Side-chain swaps in a minibinder against a DUF5615 protein

The target is a DUF5615 domain-containing protein from Bacteroidota.

Target sequence: MKFLADEGVDRSIVEVLRELQHNVYYVIEETRSLSDDELLAIAANESRILLTRDKDFGELVYRLGKPHSGVILIRLEGYSTEIRSQVVSSIVQKHHTELFDAFTVIQPKVVRIRRK

Starting minibinder: MENLTPEEKLAVKLLKEEGLEGVIDTSLTTFPVVYAILLAQGYSKEEAIKKFVSLAKEEDEEIEAELENQ

Predicted structure:
Amino acid sequence: MKFLADEGVDRSIVEVLRELQHNVYYVIEETRSLSDDELLAIAANESRILLTRDKDFGELVYRLGKPHSGVILIRLEGYSTEIRSQVVSSIVQKHHTELFDAFTVIQPKVVRIRRK
Amino acid sequence: MENLTPEEKLAVKLLKEEGLEGVIDTSLTTFPVVYAILLAQGYSKEEAIKKFVSLAKEEDEEIEAELENQ
């Protein structure tokens, strides 16, 4: 699958997804600063699922109706980097057919996948 | 679909009772990790399962509240 990870996403999550053969565009590896609107537009244009910790993407998608190819909001702040990577990779592997074009929230006890 | 452990079967039953049927499959993906953490914190097996479900309901309500601000 193809992903775009914003600067708030752990490098370990990006590395695990790349080890699983996913194509991940990681914003930290770029030299220019991009706004939330620009990131969402790039992800939509390249058919990438956006990985983020920033809930403001919910407003861009739902309230403002911005186009997207899927968003995954990661809310696992209470766990170690290793556990966060394990949870995210497990959800991607088990539910990958449901994640494209969906708005997904990953919390430790609830993962909600909202499809268009 | 895998066979559920007795612990997972109880979690499914309790999640259904709390109105969380639509997220059971995804919540079970994280259950083994969270359950192990709760056991390490000193919960008995039954208390850990009930705690997981209670916290899942709180997390689901939090997501609903955030989405209603749209």

All structures and binding effects described here come from computation, not measurement.

What does T26W/E62S do to the starting design? The variant ranks lower. In the binder's second helix, Thr26 rests against the target's His95, Val111 and Ile113 and hydrogen-bonds to the Val111 backbone, while binder Glu62 only grazes the target. Tryptophan may be too bulky to replace that threonine, but the variant has no reliable pose and neither swap is tested alone. The start remains the running best.

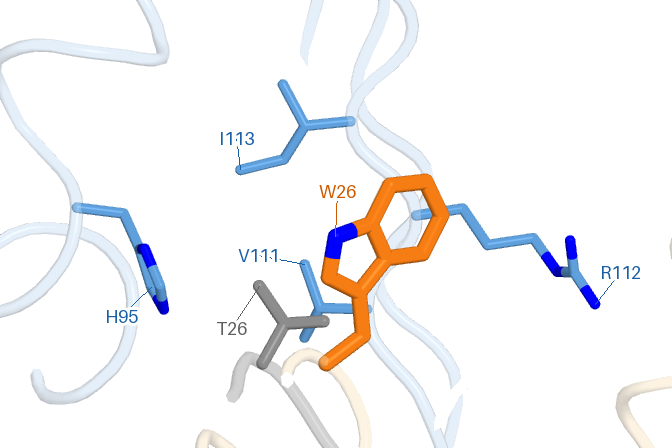
T26W, with the old side chain in gray, the new one in orange, and target His95, Val111, Arg112 and Ile113 in blue. Only one of the repeated predictions is pictured each time, with dashes for its possible hydrogen bonds; the text goes by what most predictions agree on, which may be fewer bonds.

How does T30L fare, one turn along the same helix? It is predicted to bind worse. Binder Thr30 hydrogen-bonds to the backbone of target Pro108, which a leucine side chain cannot do. The variant cannot be placed with confidence, suggesting that the starting design depends on that bond.

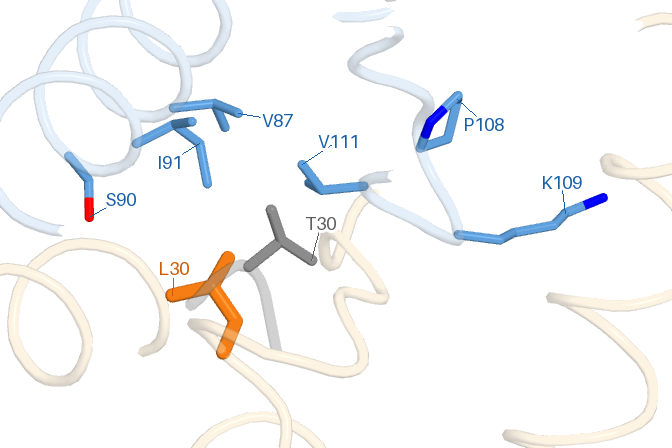
T30L among target Val87, Ile91, Pro108 and Lys109.

What about L67E, near the end of the third helix? It probably ranks lower. Binder Leu67 lies against target Tyr62 and Arg114. Glutamate could in principle pair with the arginine, at the cost of hydrophobic contact, but no dependable pose emerges to show such a trade.

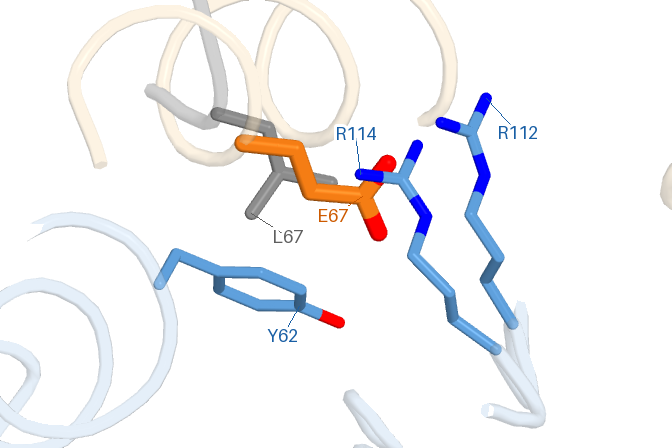
L67E laid onto the earlier design's pose, near target Tyr62, Arg112 and Arg114.

Does D60E make a difference? It comes out behind in the prediction. Binder Asp60 touches target Val110 and forms a salt bridge with Arg112. Glutamate keeps the charge but adds a carbon, so reach may matter here, although its own contacts are uncertain.

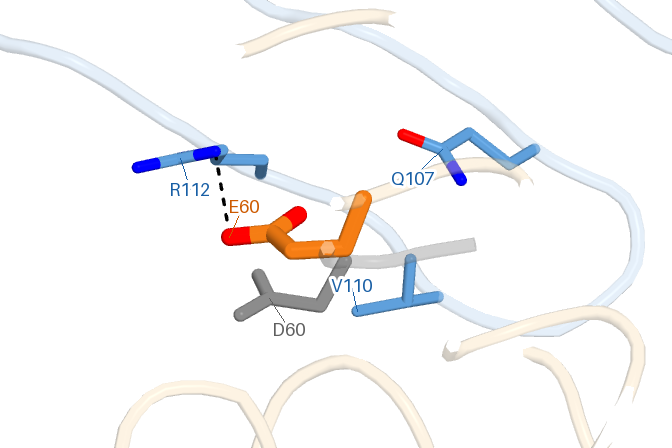
D60E beside target Gln107, Val110 and Arg112.

What does the same exchange do in the second helix, as D25E? This variant ranks lower too. Binder Asp25 only brushes target His95, and the new complex is poorly defined, so the contacts do not explain the result.

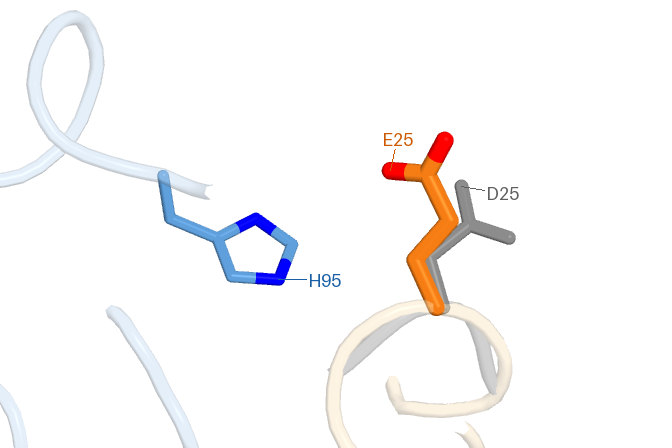
D25E overlaid on the earlier design's pose, next to target His95.

How does T29M/V33T/Q70N compare? It is inferior by the score, with no trustworthy pose. Binder Thr29 nestles against target Ser90, Ile91 and Lys94 and hydrogen-bonds to His95. Binder Val33 hardly reaches the target, while the terminal Gln70 touches target Tyr62 and bonds to the backbone of target Glu59. Losing the threonine hydroxyl is one plausible cost among several.

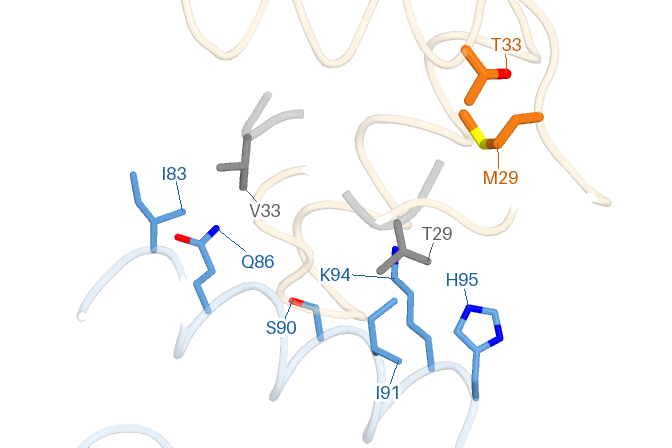
T29M/V33T on the earlier design's pose, with target Ile83, Gln86, Ser90, Ile91, Lys94 and His95.

What happens with T30Q/E62L? Predicted binding is worse, and the binder's placement is uncertain. Glutamine can donate hydrogen bonds, but it may be too long to reproduce the one from binder Thr30 to target Pro108. The other swap removes a charge at the edge of the interface, near target Arg75, and could also contribute.

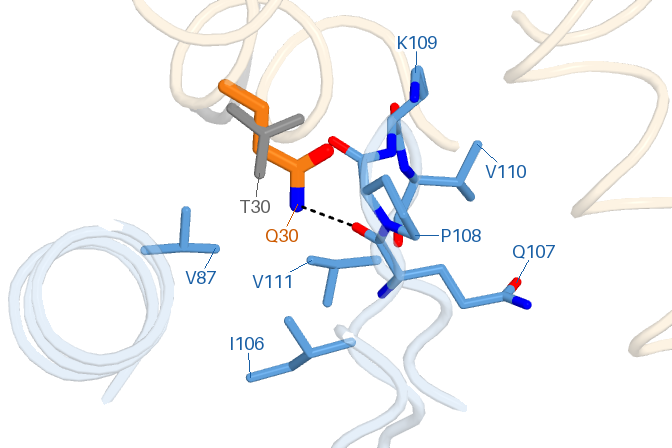
T30Q with target Val87 and the stretch from Ile106 to Val111.

And T30E on its own? It ranks below the running best, still the starting design. A charged glutamate side chain cannot donate a hydrogen bond to the backbone carbonyl of target Pro108. Loss of that link is again a reasonable explanation, though there is no firm pose to confirm it.

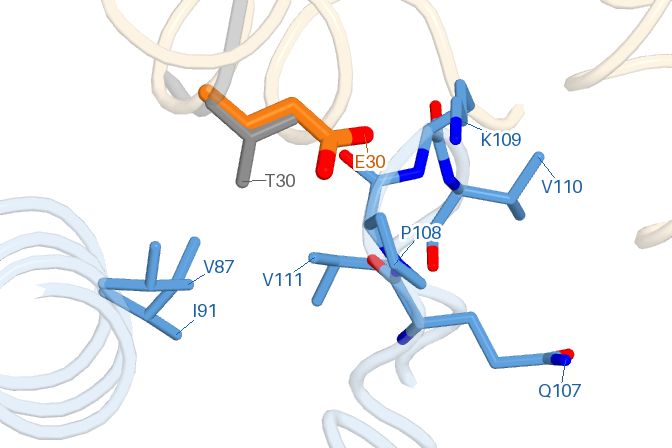
T30E placed on the earlier design's pose, near target Val87, Ile91, Pro108 and Lys109.

Where does V33S/F52Q land? It comes out behind, without a clear predicted arrangement. Binder Val33 only skims target Ile83 and Gln86, whereas Phe52, in the third helix, leans on target Lys109. Both swaps replace hydrophobic side chains with polar ones, which might loosen the interface or the binder's own fold.

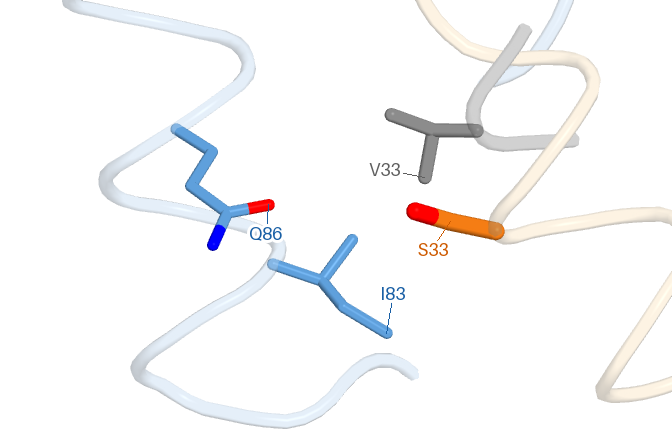
V33S beside target Ile83 and Gln86.

What is the effect of T29Q/V33A/Q70Y? The trio is predicted to bind worse. It replaces binder Thr29 and Gln70, which hydrogen-bond to target His95 and the target's Glu59 backbone respectively, and trims Val33. The larger replacements may fail to preserve those bonds, but the model is too uncertain to single out a cause.

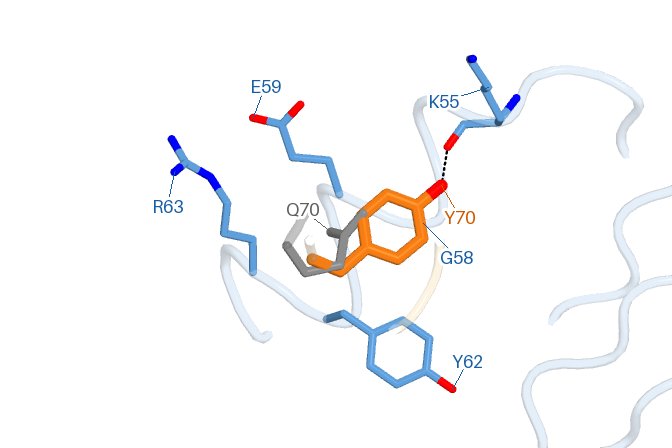
Q70Y among target Lys55, Gly58, Glu59, Tyr62 and Arg63.

How does T30I/E59R/I63V do? It ranks lower, and its docking is unresolved. The binder's Glu59 hydrogen-bonds to the backbone of target Lys109 and Val110 and pairs with the lysine's charge, so arginine would bring positive charge against positive. The other swaps remove the Thr30 hydroxyl and shorten binder Ile63, which covers target Val105, Gln107, Val110 and Arg112. Any of these could hurt.

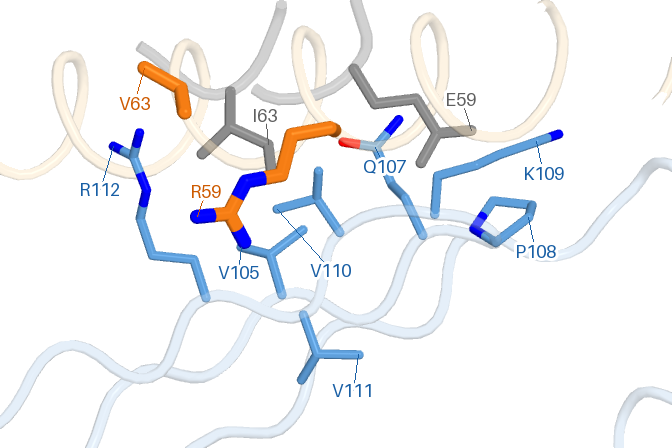
E59R/I63V laid onto the earlier design's pose, along target Val105 and Gln107 to Arg112.

What comes of T29H/A56N? The pair is inferior by the score. Both swaps enlarge small binder residues already in contact, Thr29 beside the target helix carrying Ile91 and His95, and Ala56 beside target Lys109. Crowding is possible, though no reliable structure shows it.

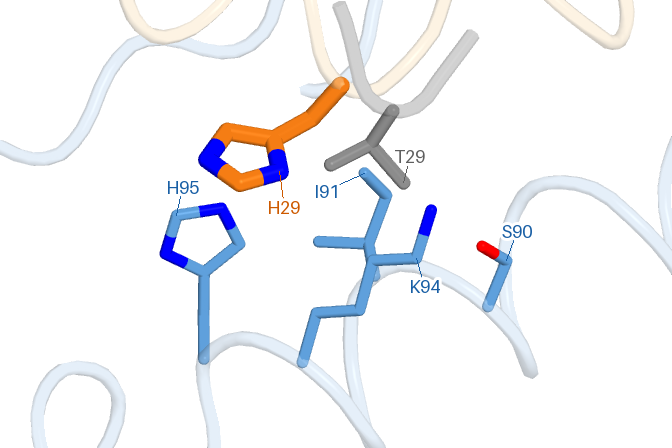
T29H facing target Ser90, Ile91, Lys94 and His95.

Does S27Q/D60W change the ranking? It falls behind in the prediction, so the start is retained. Binder Ser27 hydrogen-bonds to the backbone of target Lys109, and binder Asp60 pairs with target Arg112. Glutamine may overshoot the backbone, and tryptophan cannot form a salt bridge. Where either would sit is unclear.

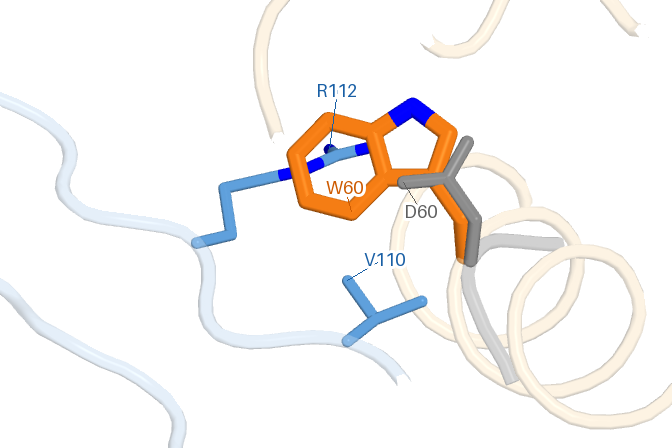
D60W overlaid on the earlier design's pose, beside target Val110 and Arg112.

What does V34W do in the second helix? It ranks far higher and becomes the running best. Binder Val34 touches only target Lys109, whereas Trp34 spreads across Tyr79, Ile83, Val87, Pro108 and Lys109 and hydrogen-bonds to the Pro108 backbone. The indole ring seems to suit this site by covering a broad hydrophobic surface while offering an NH to a backbone carbonyl.

Neighbouring contacts shift as well. Binder Thr30 gives up its own bond to Pro108 and settles against target Ile91, binder Ile37 moves from target Tyr79 to Ile83, and binder Ala56 loses touch with Lys109.

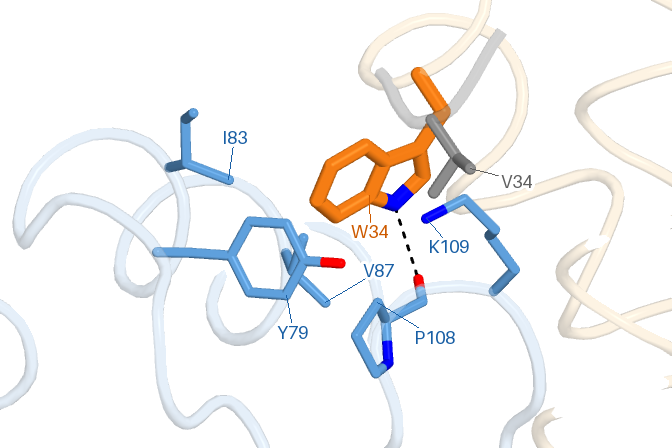
V34W among target Tyr79, Ile83, Val87, Pro108 and Lys109.

With Trp34 in place, how does E59T fare? It is predicted to bind worse and is dropped. Binder Glu59 lies along target Gln107 to Val110, bonding to the backbone of Lys109 and Val110 and forming a salt bridge with Lys109. Threonine merely touches Gln107 and Val110, and binder Trp34 also loses its bond to Pro108. The short, neutral side chain apparently lacks the reach and charge to hold this target loop.

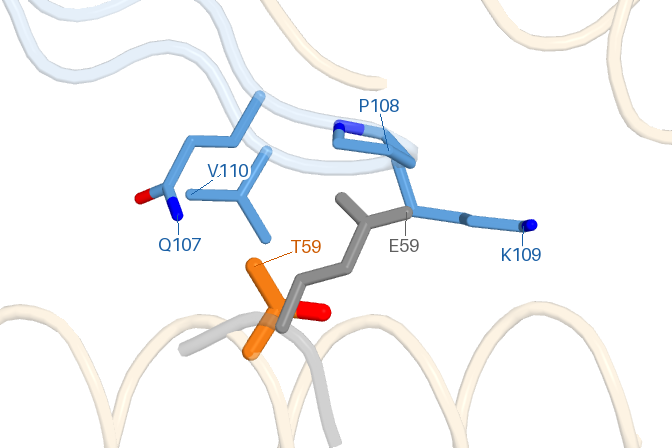
E59T beside target Gln107, Pro108, Lys109 and Val110.

What happens when T30L is tried on this background? It ranks higher and is carried forward. Binder Thr30 now touches only target Ile91, while leucine reaches Val87, Ile91 and Lys109, taking over the Val87 contact from Trp34. The same swap ranks lower in the starting design. A likely reason for the reversal is that Trp34 now supplies the bond to target Pro108, freeing position 30 for hydrophobic packing.

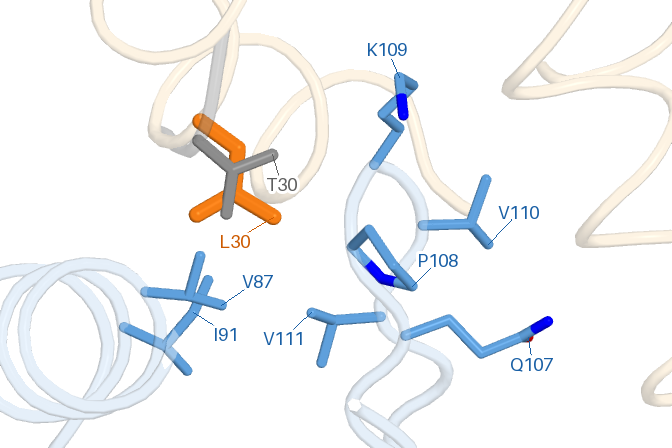
T30L with target Val87, Ile91 and Gln107 to Val111.

How does V33I/I63L compare with the running best? It comes out ahead in the prediction, and both swaps stay. Binder Ile33 keeps valine's contact with target Gln86 and extends to Val87. In the third helix, Leu63 keeps isoleucine's contacts with target Val105 and Gln107 and adds Arg112. An extra carbon at one site and different branching at the other may improve the fit, but the trial does not separate their effects.

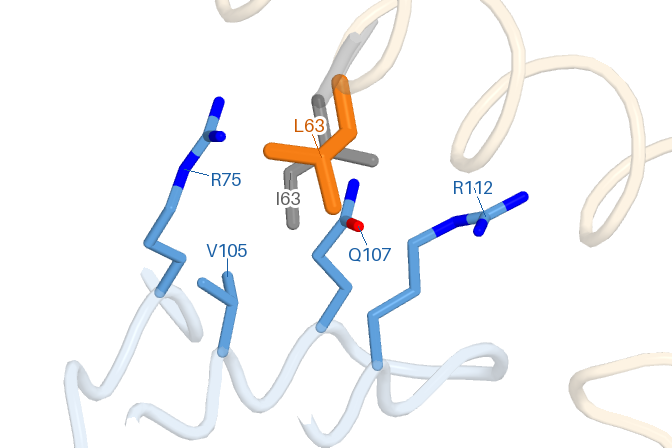
I63L near target Arg75, Val105, Gln107 and Arg112.

What about V23E/L30V/E66W? It ranks about level, so the running best is unchanged. Binder Glu23 still touches target Val110 and turns valine's contact with Arg112 into a salt bridge. Shortening binder Leu30 loses its contact with target Val87, which Trp34 regains. Binder Trp66 trades glutamate's salt bridge with target Arg75 for contact with Lys55, Gly58, Leu73 and Phe103. Gains and losses may cancel, or each may simply be small.

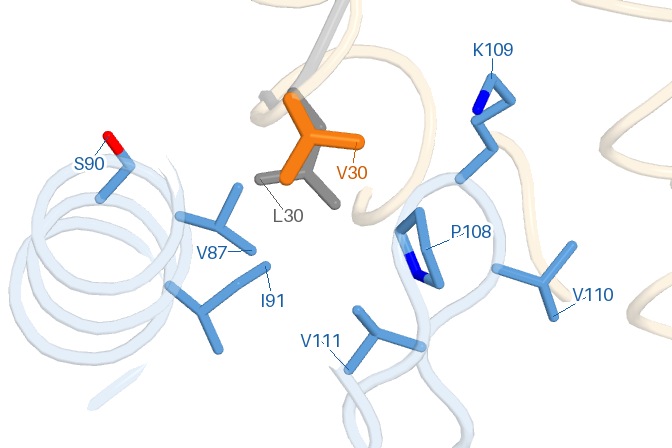
L30V among target Val87, Ser90, Ile91 and Lys109.

Where does G22E/L55E/L67E place? It is predicted to bind better and becomes the running best. Binder Gly22, in a loop, and Leu67 have no steady target contact going into this trial. As glutamates, both form salt bridges with target Arg114, and Glu67 also pairs with Arg112. Binder Glu55 keeps leucine's contact with target Lys109 and adds a salt bridge, while binder Glu59 loses its own bridge to that lysine.

The added negative charge plausibly complements this basic surface, though no single swap can take the credit. L67E alone probably ranks lower in the starting design, where Leu67 has contacts to lose, so either its setting matters or its companions compensate.

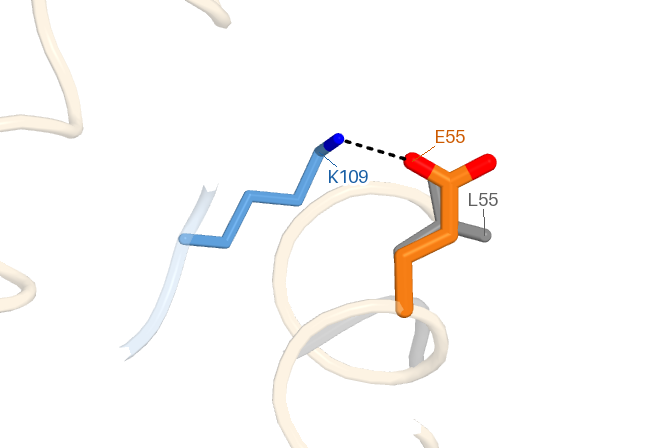
L55E beside target Lys109.

This design is the best overall, carrying G22E/T30L/V33I/V34W/L55E/I63L/L67E. It ranks far higher than the start, and its interface is predicted with confidence.

Final minibinder: MENLTPEEKLAVKLLKEEGLEEVIDTSLTLFPIWYAILLAQGYSKEEAIKKFVSEAKEEDEELEAEEENQ

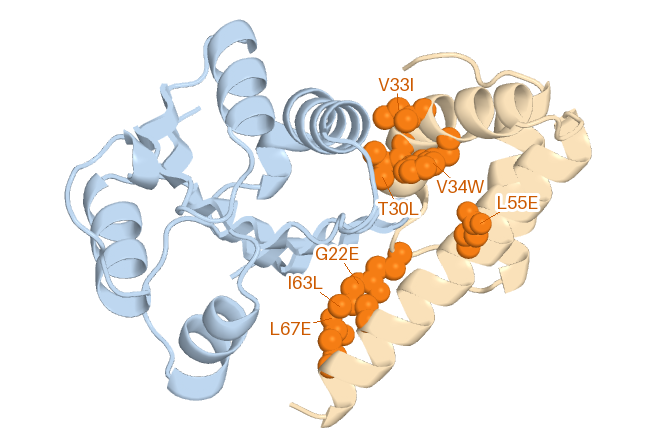
The whole final complex, with the target in pale blue, the binder in pale orange and side chains that differ from the start as orange spheres.

What does this target want from a binder? The predictions favor hydrophobic cover over target Tyr79, Ile83, Val87 and Ile91. Tryptophan at binder position 34 gives the largest gain, combining that cover with a hydrogen bond to the Pro108 backbone. Once it is present, leucine is favored at 30, and isoleucine at 33 with leucine at 63 ranks higher as a pair.

They also favor polar side chains that reach the target backbone from Lys109 to Val111, namely binder Thr26, Ser27 and Glu59, along with Thr29 bonding to target His95. Around these, the best design sets acids against the target's basic residues: Glu55 against Lys109, Asp60, Glu64 and Glu67 against Arg112, Glu22 and Glu67 against Arg114, and Glu66 against Arg75.

The predictions argue against shortening binder Glu59 to threonine, lengthening Asp25 or Asp60, and replacing Thr30 before another residue bonds to target Pro108. Larger side chains at binder positions 26, 27 and 29 also look unfavorable, although that evidence comes only from combined swaps.